Researcher: The surface our nanobody covers on the Burkholderiales protein ApaG is mostly beta strand, with some adjoining loop.

The target is: MQSPAFDIHVQTAYLADQSAPEREIFAFSYTITIVNCGDAPAQLIARHWKIEDERGPQDEVRGLGVVGQQPLLRPGERFEYSSGCRLRSDTGSMEGSYRFVTEAGEAFDVPVPRFVMHAAQSGGHRVLH

The starting binder is: QVQLQESGGGLVQPGGSLRLSCAASGRTFSRYGMGWFRQAPGKGREFVASISASGAMFDYTDSVKGRFTISRDNAKNTMYLQMNNLKPEDTATYYCARSKSRGTNFGPSDYTHWGQGTQVTVSS

Here is the predicted structure of the unmutated complex.
Amino acid sequence: MQSPAFDIHVQTAYLADQSAPEREIFAFSYTITIVNCGDAPAQLIARHWKIEDERGPQDEVRGLGVVGQQPLLRPGERFEYSSGCRLRSDTGSMEGSYRFVTEAGEAFDVPVPRFVMHAAQSGGHRVLH
Amino acid sequence: QVQLQESGGGLVQPGGSLRLSCAASGRTFSRYGMGWFRQAPGKGREFVASISASGAMFDYTDSVKGRFTISRDNAKNTMYLQMNNLKPEDTATYYCARSKSRGTNFGPSDYTHWGQGTQVTVSS
Repeated sequence: MQSPAFDIHVQTAYLADQSAPEREIFAFSYTITIVNCGDAPAQLIARHWKIEDERGPQDEVRGLGVVGQQPLLRPGERFEYSSGCRLRSDTGSMEGSYRFVTEAGEAFDVPVPRFVMHAAQSGGHRVLH
Repeated sequence: QVQLQESGGGLVQPGGSLRLSCAASGRTFSRYGMGWFRQAPGKGREFVASISASGAMFDYTDSVKGRFTISRDNAKNTMYLQMNNLKPEDTATYYCARSKSRGTNFGPSDYTHWGQGTQVTVSS
């Protein structure tokens, strides 16, 4: 009996050159590293994302694979990819899951805990009293 | 039925820029993800970029990351592709497409409606 176990690591970056704060466009990249820490191979089949900003839910998407791939990850193997999003506010979050399938055909979801995206600077002003 | 019309293609020198537009008919534009594909002579359609229904999610093929920017304006029923630092290998017919879902998608089979294409030629 094998127990799939996956570690998910997320790094984000604010993309100032693709943002327009005066038009409420805040672009971010996120880089996700997926590591099979378990005893059995599994193939990433699909992704599910929920995206929120300060005004609440902004989008929810489902799709096959990640960046056009459905990697098979053997024990100890990793897969890293980057993708992007645009929020309506300088702060927001994403959470979701990846659907995997074992070689025996059993499907399971690996959660991606909520991660926060925050622009490097909300504005270049000072508050004076 | 939904119709998609590309515009903005042309001849440009290496290092130049073009902005493609894709105008969509109908009232459902904002409910679906959109994408750009390209096809060079003798090749299949290659994924270039995709954008979710709200515009919140986007993805690019590796060869255009940092050079191309996909965007959409749902009030105008229009999607855009800003192409900077163009290279000869970017020469192709560019197609816009509407996804069957709200999200970003990568394969041609994930798209249900296609434009007629606009030619982009990058040569000295």

Numbering is sequential along each chain, not by an antibody scheme. How does the binder sit?

Modeller: All structures and outcomes here are computed, with each effect judged from a predicted interface and nothing measured. In the binder's CDR2, the A56 and F58 backbones pair with target R86 and G84, while M57 lies against target Y30, W49, I51, V61 and M94. From CDR3, R102 forms a salt bridge with target D59, T104 hydrogen-bonds to target R47, and F106 rests on target V67 and G68.

Researcher: What do N105A and F106I do in the first round?

Modeller: Predicted affinity is lower. Binder position 105 has no steady contact either way, and I106 still meets target V67 and G68, so the contacts don't explain the drop.

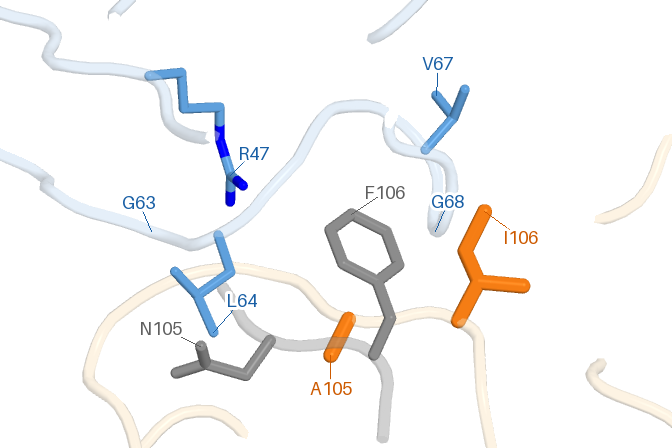
F106I and N105A near target R47, V67 and G68, with old side chains gray, new ones orange and target residues blue. The close-ups each come from a single predicted structure, whose polar contacts are dashed; the text counts only contacts that most of the models share.

Researcher: And G33A in CDR1, with S99G and T104L in CDR3?

Modeller: That is inferior by the score, and its pose is uncertain. Binder G33 and S99 have no steady target contacts. Leucine lacks the hydroxyl T104 offers target R47, though any of the changes could be responsible.

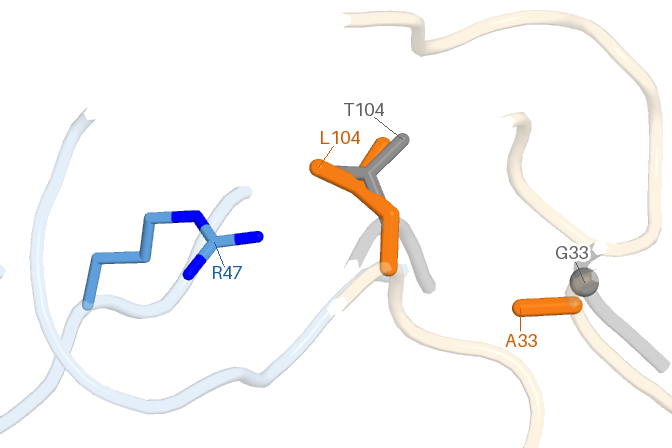
T104L and G33A, with target R47.

Researcher: R102F with F106L?

Modeller: Predicted affinity is far lower, and the binder cannot be placed reliably. Phenylalanine cannot form a salt bridge with target D59, and leucine offers target V67 and G68 a smaller surface. Either might matter.

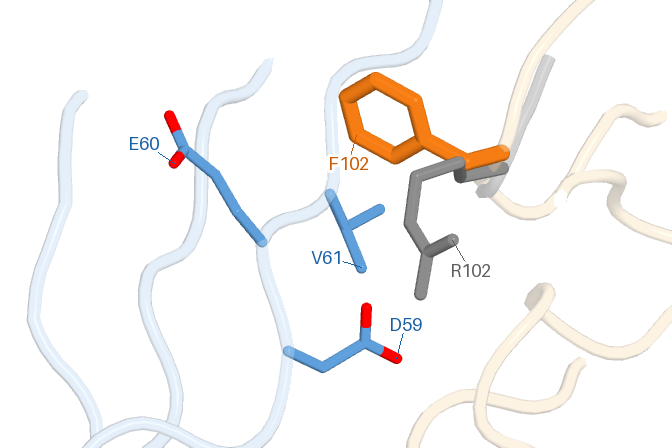
R102F beside target D59, E60 and V61.

Researcher: How about F58W, T104I and N105D?

Modeller: Far inferior by the score, again without a dependable pose. Tryptophan may be too bulky where binder F58 lies along target G84, C85 and R86, and isoleucine removes the hydroxyl facing target R47. The starting design remains the incumbent.

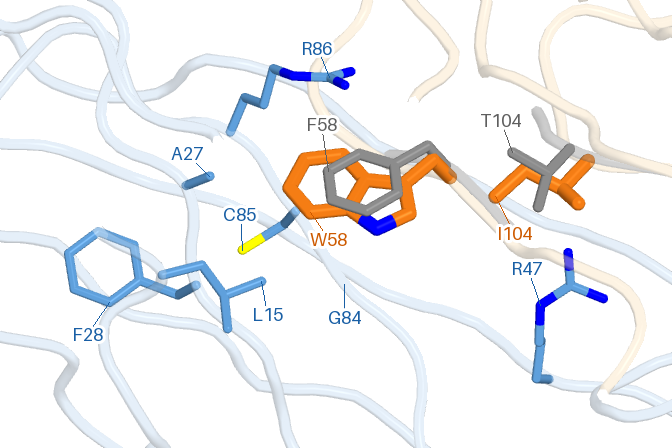
F58W and T104I, with target R47, G84, C85 and R86.

Researcher: What about A56M and F106R?

Modeller: Predicted affinity is much higher, making this the incumbent. Binder M56 keeps the backbone bond to target R86 and the contact with Q58, and also reaches target I51, plausibly burying more nonpolar surface. Binder R106 still lies on target V67 and G68, and M57 gains target C85. Hydrogen bonds from binder S52 to target D59, and binder D59 to target S83, disappear.

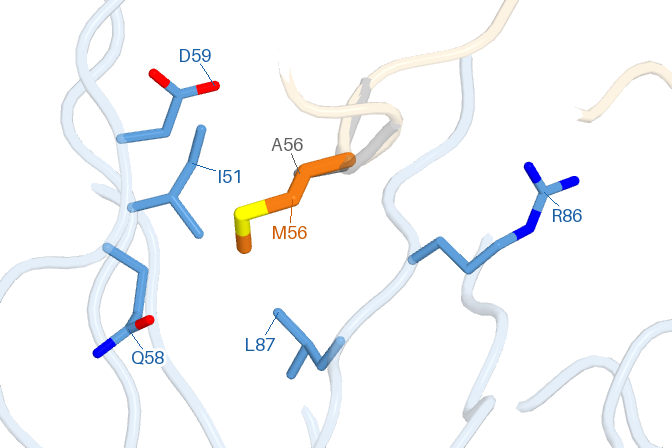
A56M among target I51, Q58 and R86.

Researcher: From there, M56A with T104L?

Modeller: By the score it is far inferior, with no trustworthy placement. It removes both the side chain that reaches target I51 and the hydroxyl beside target R47, so the blame cannot be divided.

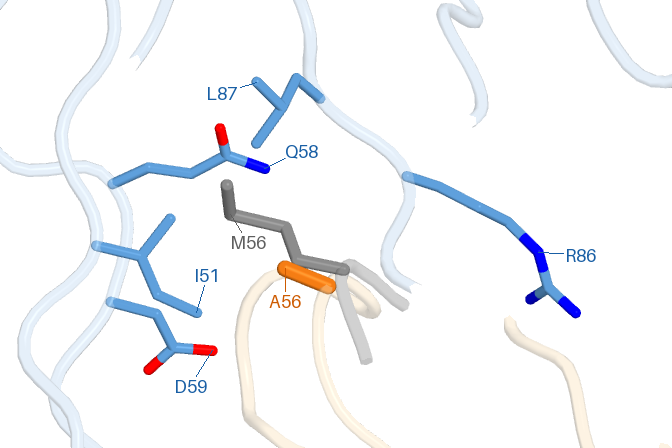
M56A near target I51, Q58 and R86.

Researcher: T104S and N105E?

Modeller: This pair is superior by the score and is carried forward. Binder S104 keeps only the backbone hydrogen bond to target R47, but E105 forms a salt bridge with that arginine, where asparagine had no steady contact. The charge pairing probably outweighs the losses, which include binder R106's contact with target G68.

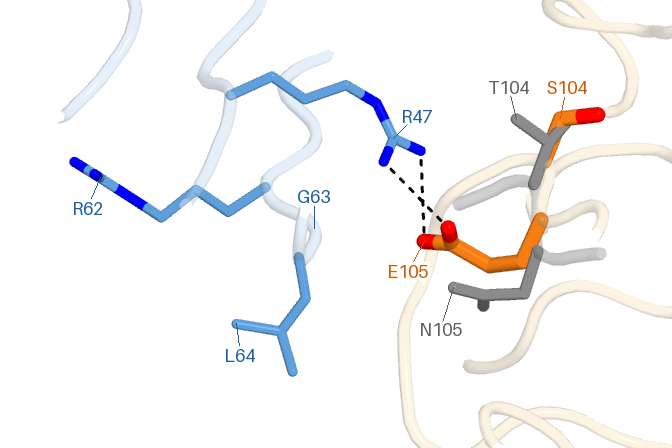
N105E and T104S around target R47.

Researcher: D59Q, R102P and R106G on the binder?

Modeller: They leave predicted affinity far lower. Binder Q59 packs against target V67 and bonds to its backbone, where aspartate only grazed the surface. But P102 gives up the salt bridge to target D59, G106 loses the packing on V67, and S104 lets go of target R47. Weaker CDR3 anchoring seems to outweigh the gain.

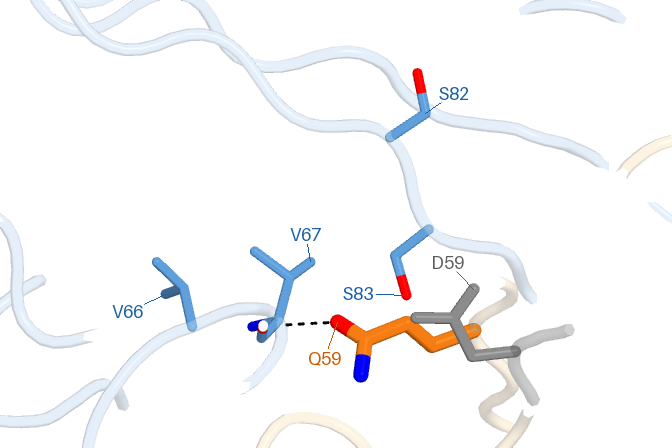
Binder D59Q near target V67, S82 and S83.

Researcher: M56A, M57A and R106F?

Modeller: The result is far inferior by the score. Binder F106 covers target V67 and G68, and A56 keeps its backbone bond, but the methionines' packing on target Y30, I51, Q58 and M94 is gone. Alanine is probably too short to fill that largely hydrophobic patch.

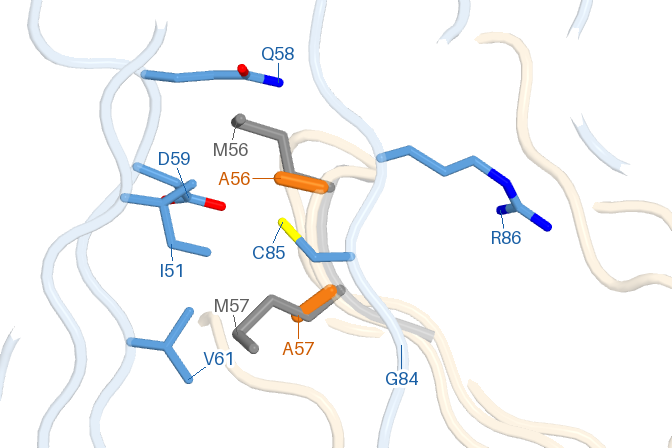
M56A and M57A, with target I51, Q58, V61 and C85.

Researcher: S54D, F58K and S104W?

Modeller: Predicted affinity is much lower, and no convincing pose emerges. Binder S54 hydrogen-bonds to target D59, which aspartate might repel. Lysine trades a ring for a positive charge near target R86, and tryptophan may crowd target R47.

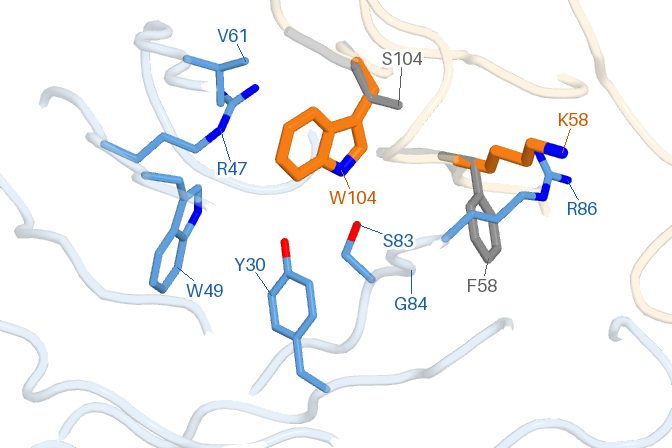
F58K and S104W laid onto the earlier design's pose, with target R47, G84 and R86.

Researcher: Binder I51E, R106F and D110E?

Modeller: Predicted affinity is higher, and all of them join the incumbent. Binder F106 covers target G68 as well as V67, E110 now brushes target L64, and position 51 only skims target R86 before and after. Binder G55 gains a backbone bond to target R86, while F58 loses one to S83. No single change can take the credit.

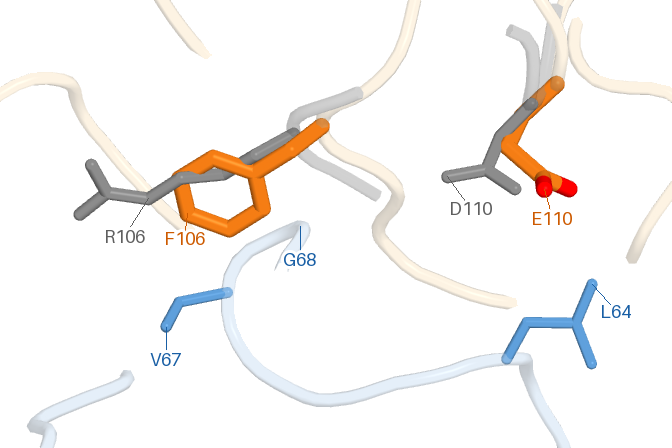
R106F and D110E near target L64, V67 and G68.

Researcher: R102K and F106Y?

Modeller: Predicted affinity is about the same, so the incumbent stays. Binder K102 preserves the salt bridge to target D59, adding a bond to the backbone of target E60 and packing on V61. Y106 covers target V67 and G68 as phenylalanine does. Keeping the charge and the ring appears sufficient.

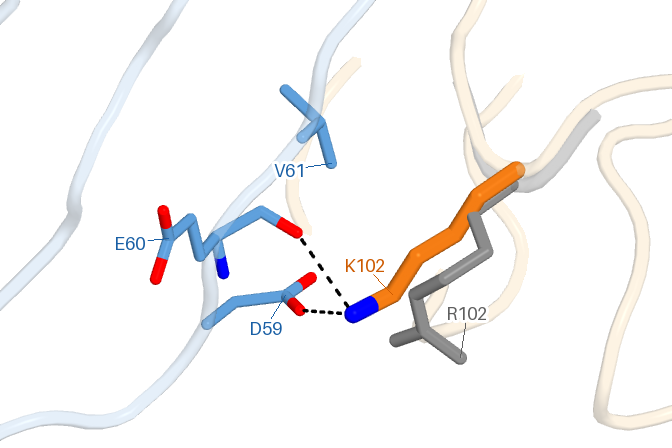
R102K beside target D59, E60 and V61.

Researcher: S104T and E110S?

Modeller: The score rates that inferior. Binder T104 regains a side-chain bond to target R47, but E105 loses its salt bridge there, suggesting the two compete. Binder M57 also slips off target W49, and S110 no longer brushes target L64.

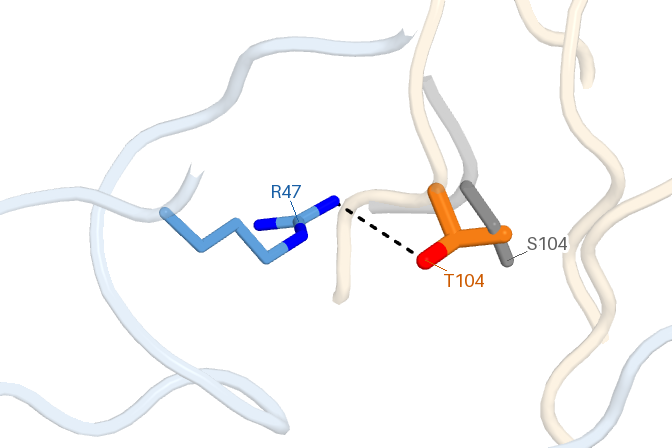
S104T beside target R47.

Researcher: S54Y with R102L?

Modeller: Here predicted affinity is far lower. Binder Y54 loses serine's hydrogen bond to target D59, and L102 loses the salt bridge. Binder M56 now leans on that aspartate, while M57 leaves target W49. An acid flanked by bulky neutral groups without its polar partners is probably costly.

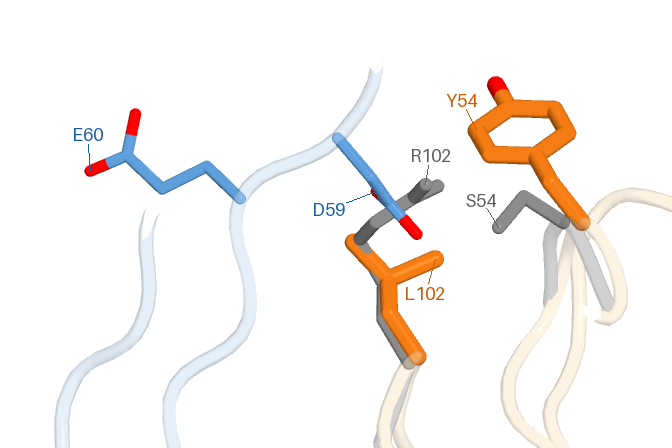
R102L and S54Y near target D59 and E60.

Researcher: M56E and F58T?

Modeller: Far inferior by the score, with the placement in doubt. Glutamate brings charge to where methionine meets target I51, and threonine is unlikely to match the ring's coverage of target A27, G84, C85 and R86.

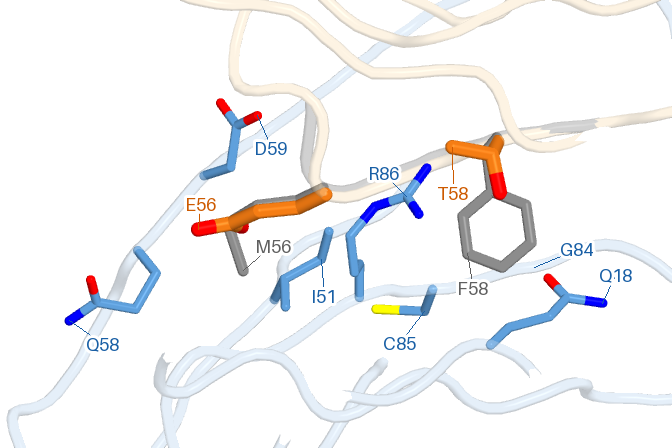
F58T and M56E laid onto the earlier design's pose, with target I51, Q58, G84 and R86.

Researcher: M56A with E105K?

Modeller: Predicted affinity comes out much lower. Binder A56 touches target D59 instead of I51 and Q58. Binder K105 bonds to the backbone of target R62 but cannot pair with the like-charged R47. Restored hydrogen bonds from binder S52 to target D59, and F58 to target S83, apparently don't compensate.

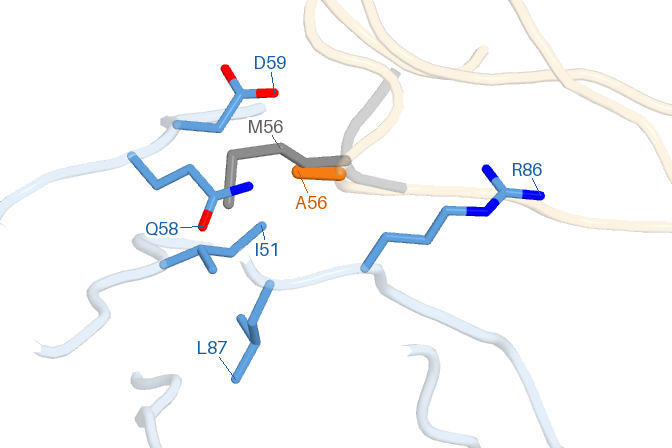
M56A with target I51, Q58, D59 and R86.

Researcher: S52A, S54K and E105D?

Modeller: This is inferior by the score. Binder A52 packs against target V61, and F58 regains its bond to target S83, but K54 loses the hydrogen bond to target D59 despite its complementary charge. Binder D105 hardly reaches target R47, suggesting aspartate is too short for the salt bridge.

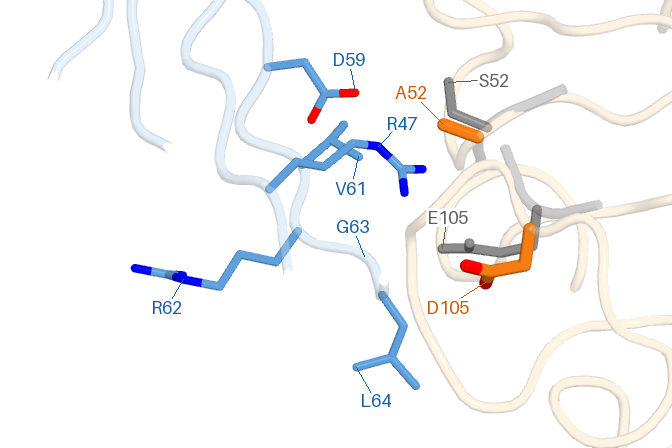
E105D and S52A, with target R47, D59 and V61.

Researcher: Which design is best overall?

Modeller: The incumbent from round eleven, far superior to the start by the score, with a confidently predicted interface. It carries binder changes I51E, A56M, T104S, N105E and D110E, with position 106 back to phenylalanine.

Its sequence is: QVQLQESGGGLVQPGGSLRLSCAASGRTFSRYGMGWFRQAPGKGREFVASESASGMMFDYTDSVKGRFTISRDNAKNTMYLQMNNLKPEDTATYYCARSKSRGSEFGPSEYTHWGQGTQVTVSS

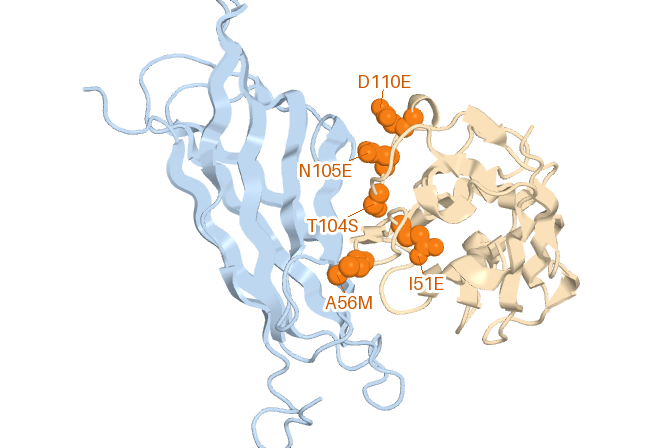
The whole final complex, with the target pale blue, the binder pale orange and side chains that differ from the start as orange spheres.

Researcher: So what does this target want from a binder?

Modeller: Changes always came in groups, so each preference is an inference. The predictions favor CDR2 backbone pairing with target G84 and R86, long nonpolar side chains at binder 56 and 57 for the patch around target I51, and phenylalanine at binder 58. Target D59 suits serine at binder 54 and arginine or lysine at 102. Target R47 suits glutamate at binder 105 beside serine at 104. An aromatic ring at binder 106 covers target V67 and G68, though arginine is tolerated.

The predictions argue against shortening the methionines, replacing F58, putting bulky nonpolar residues at 104, removing the charge at 102, and shortening or reversing the acid at 105.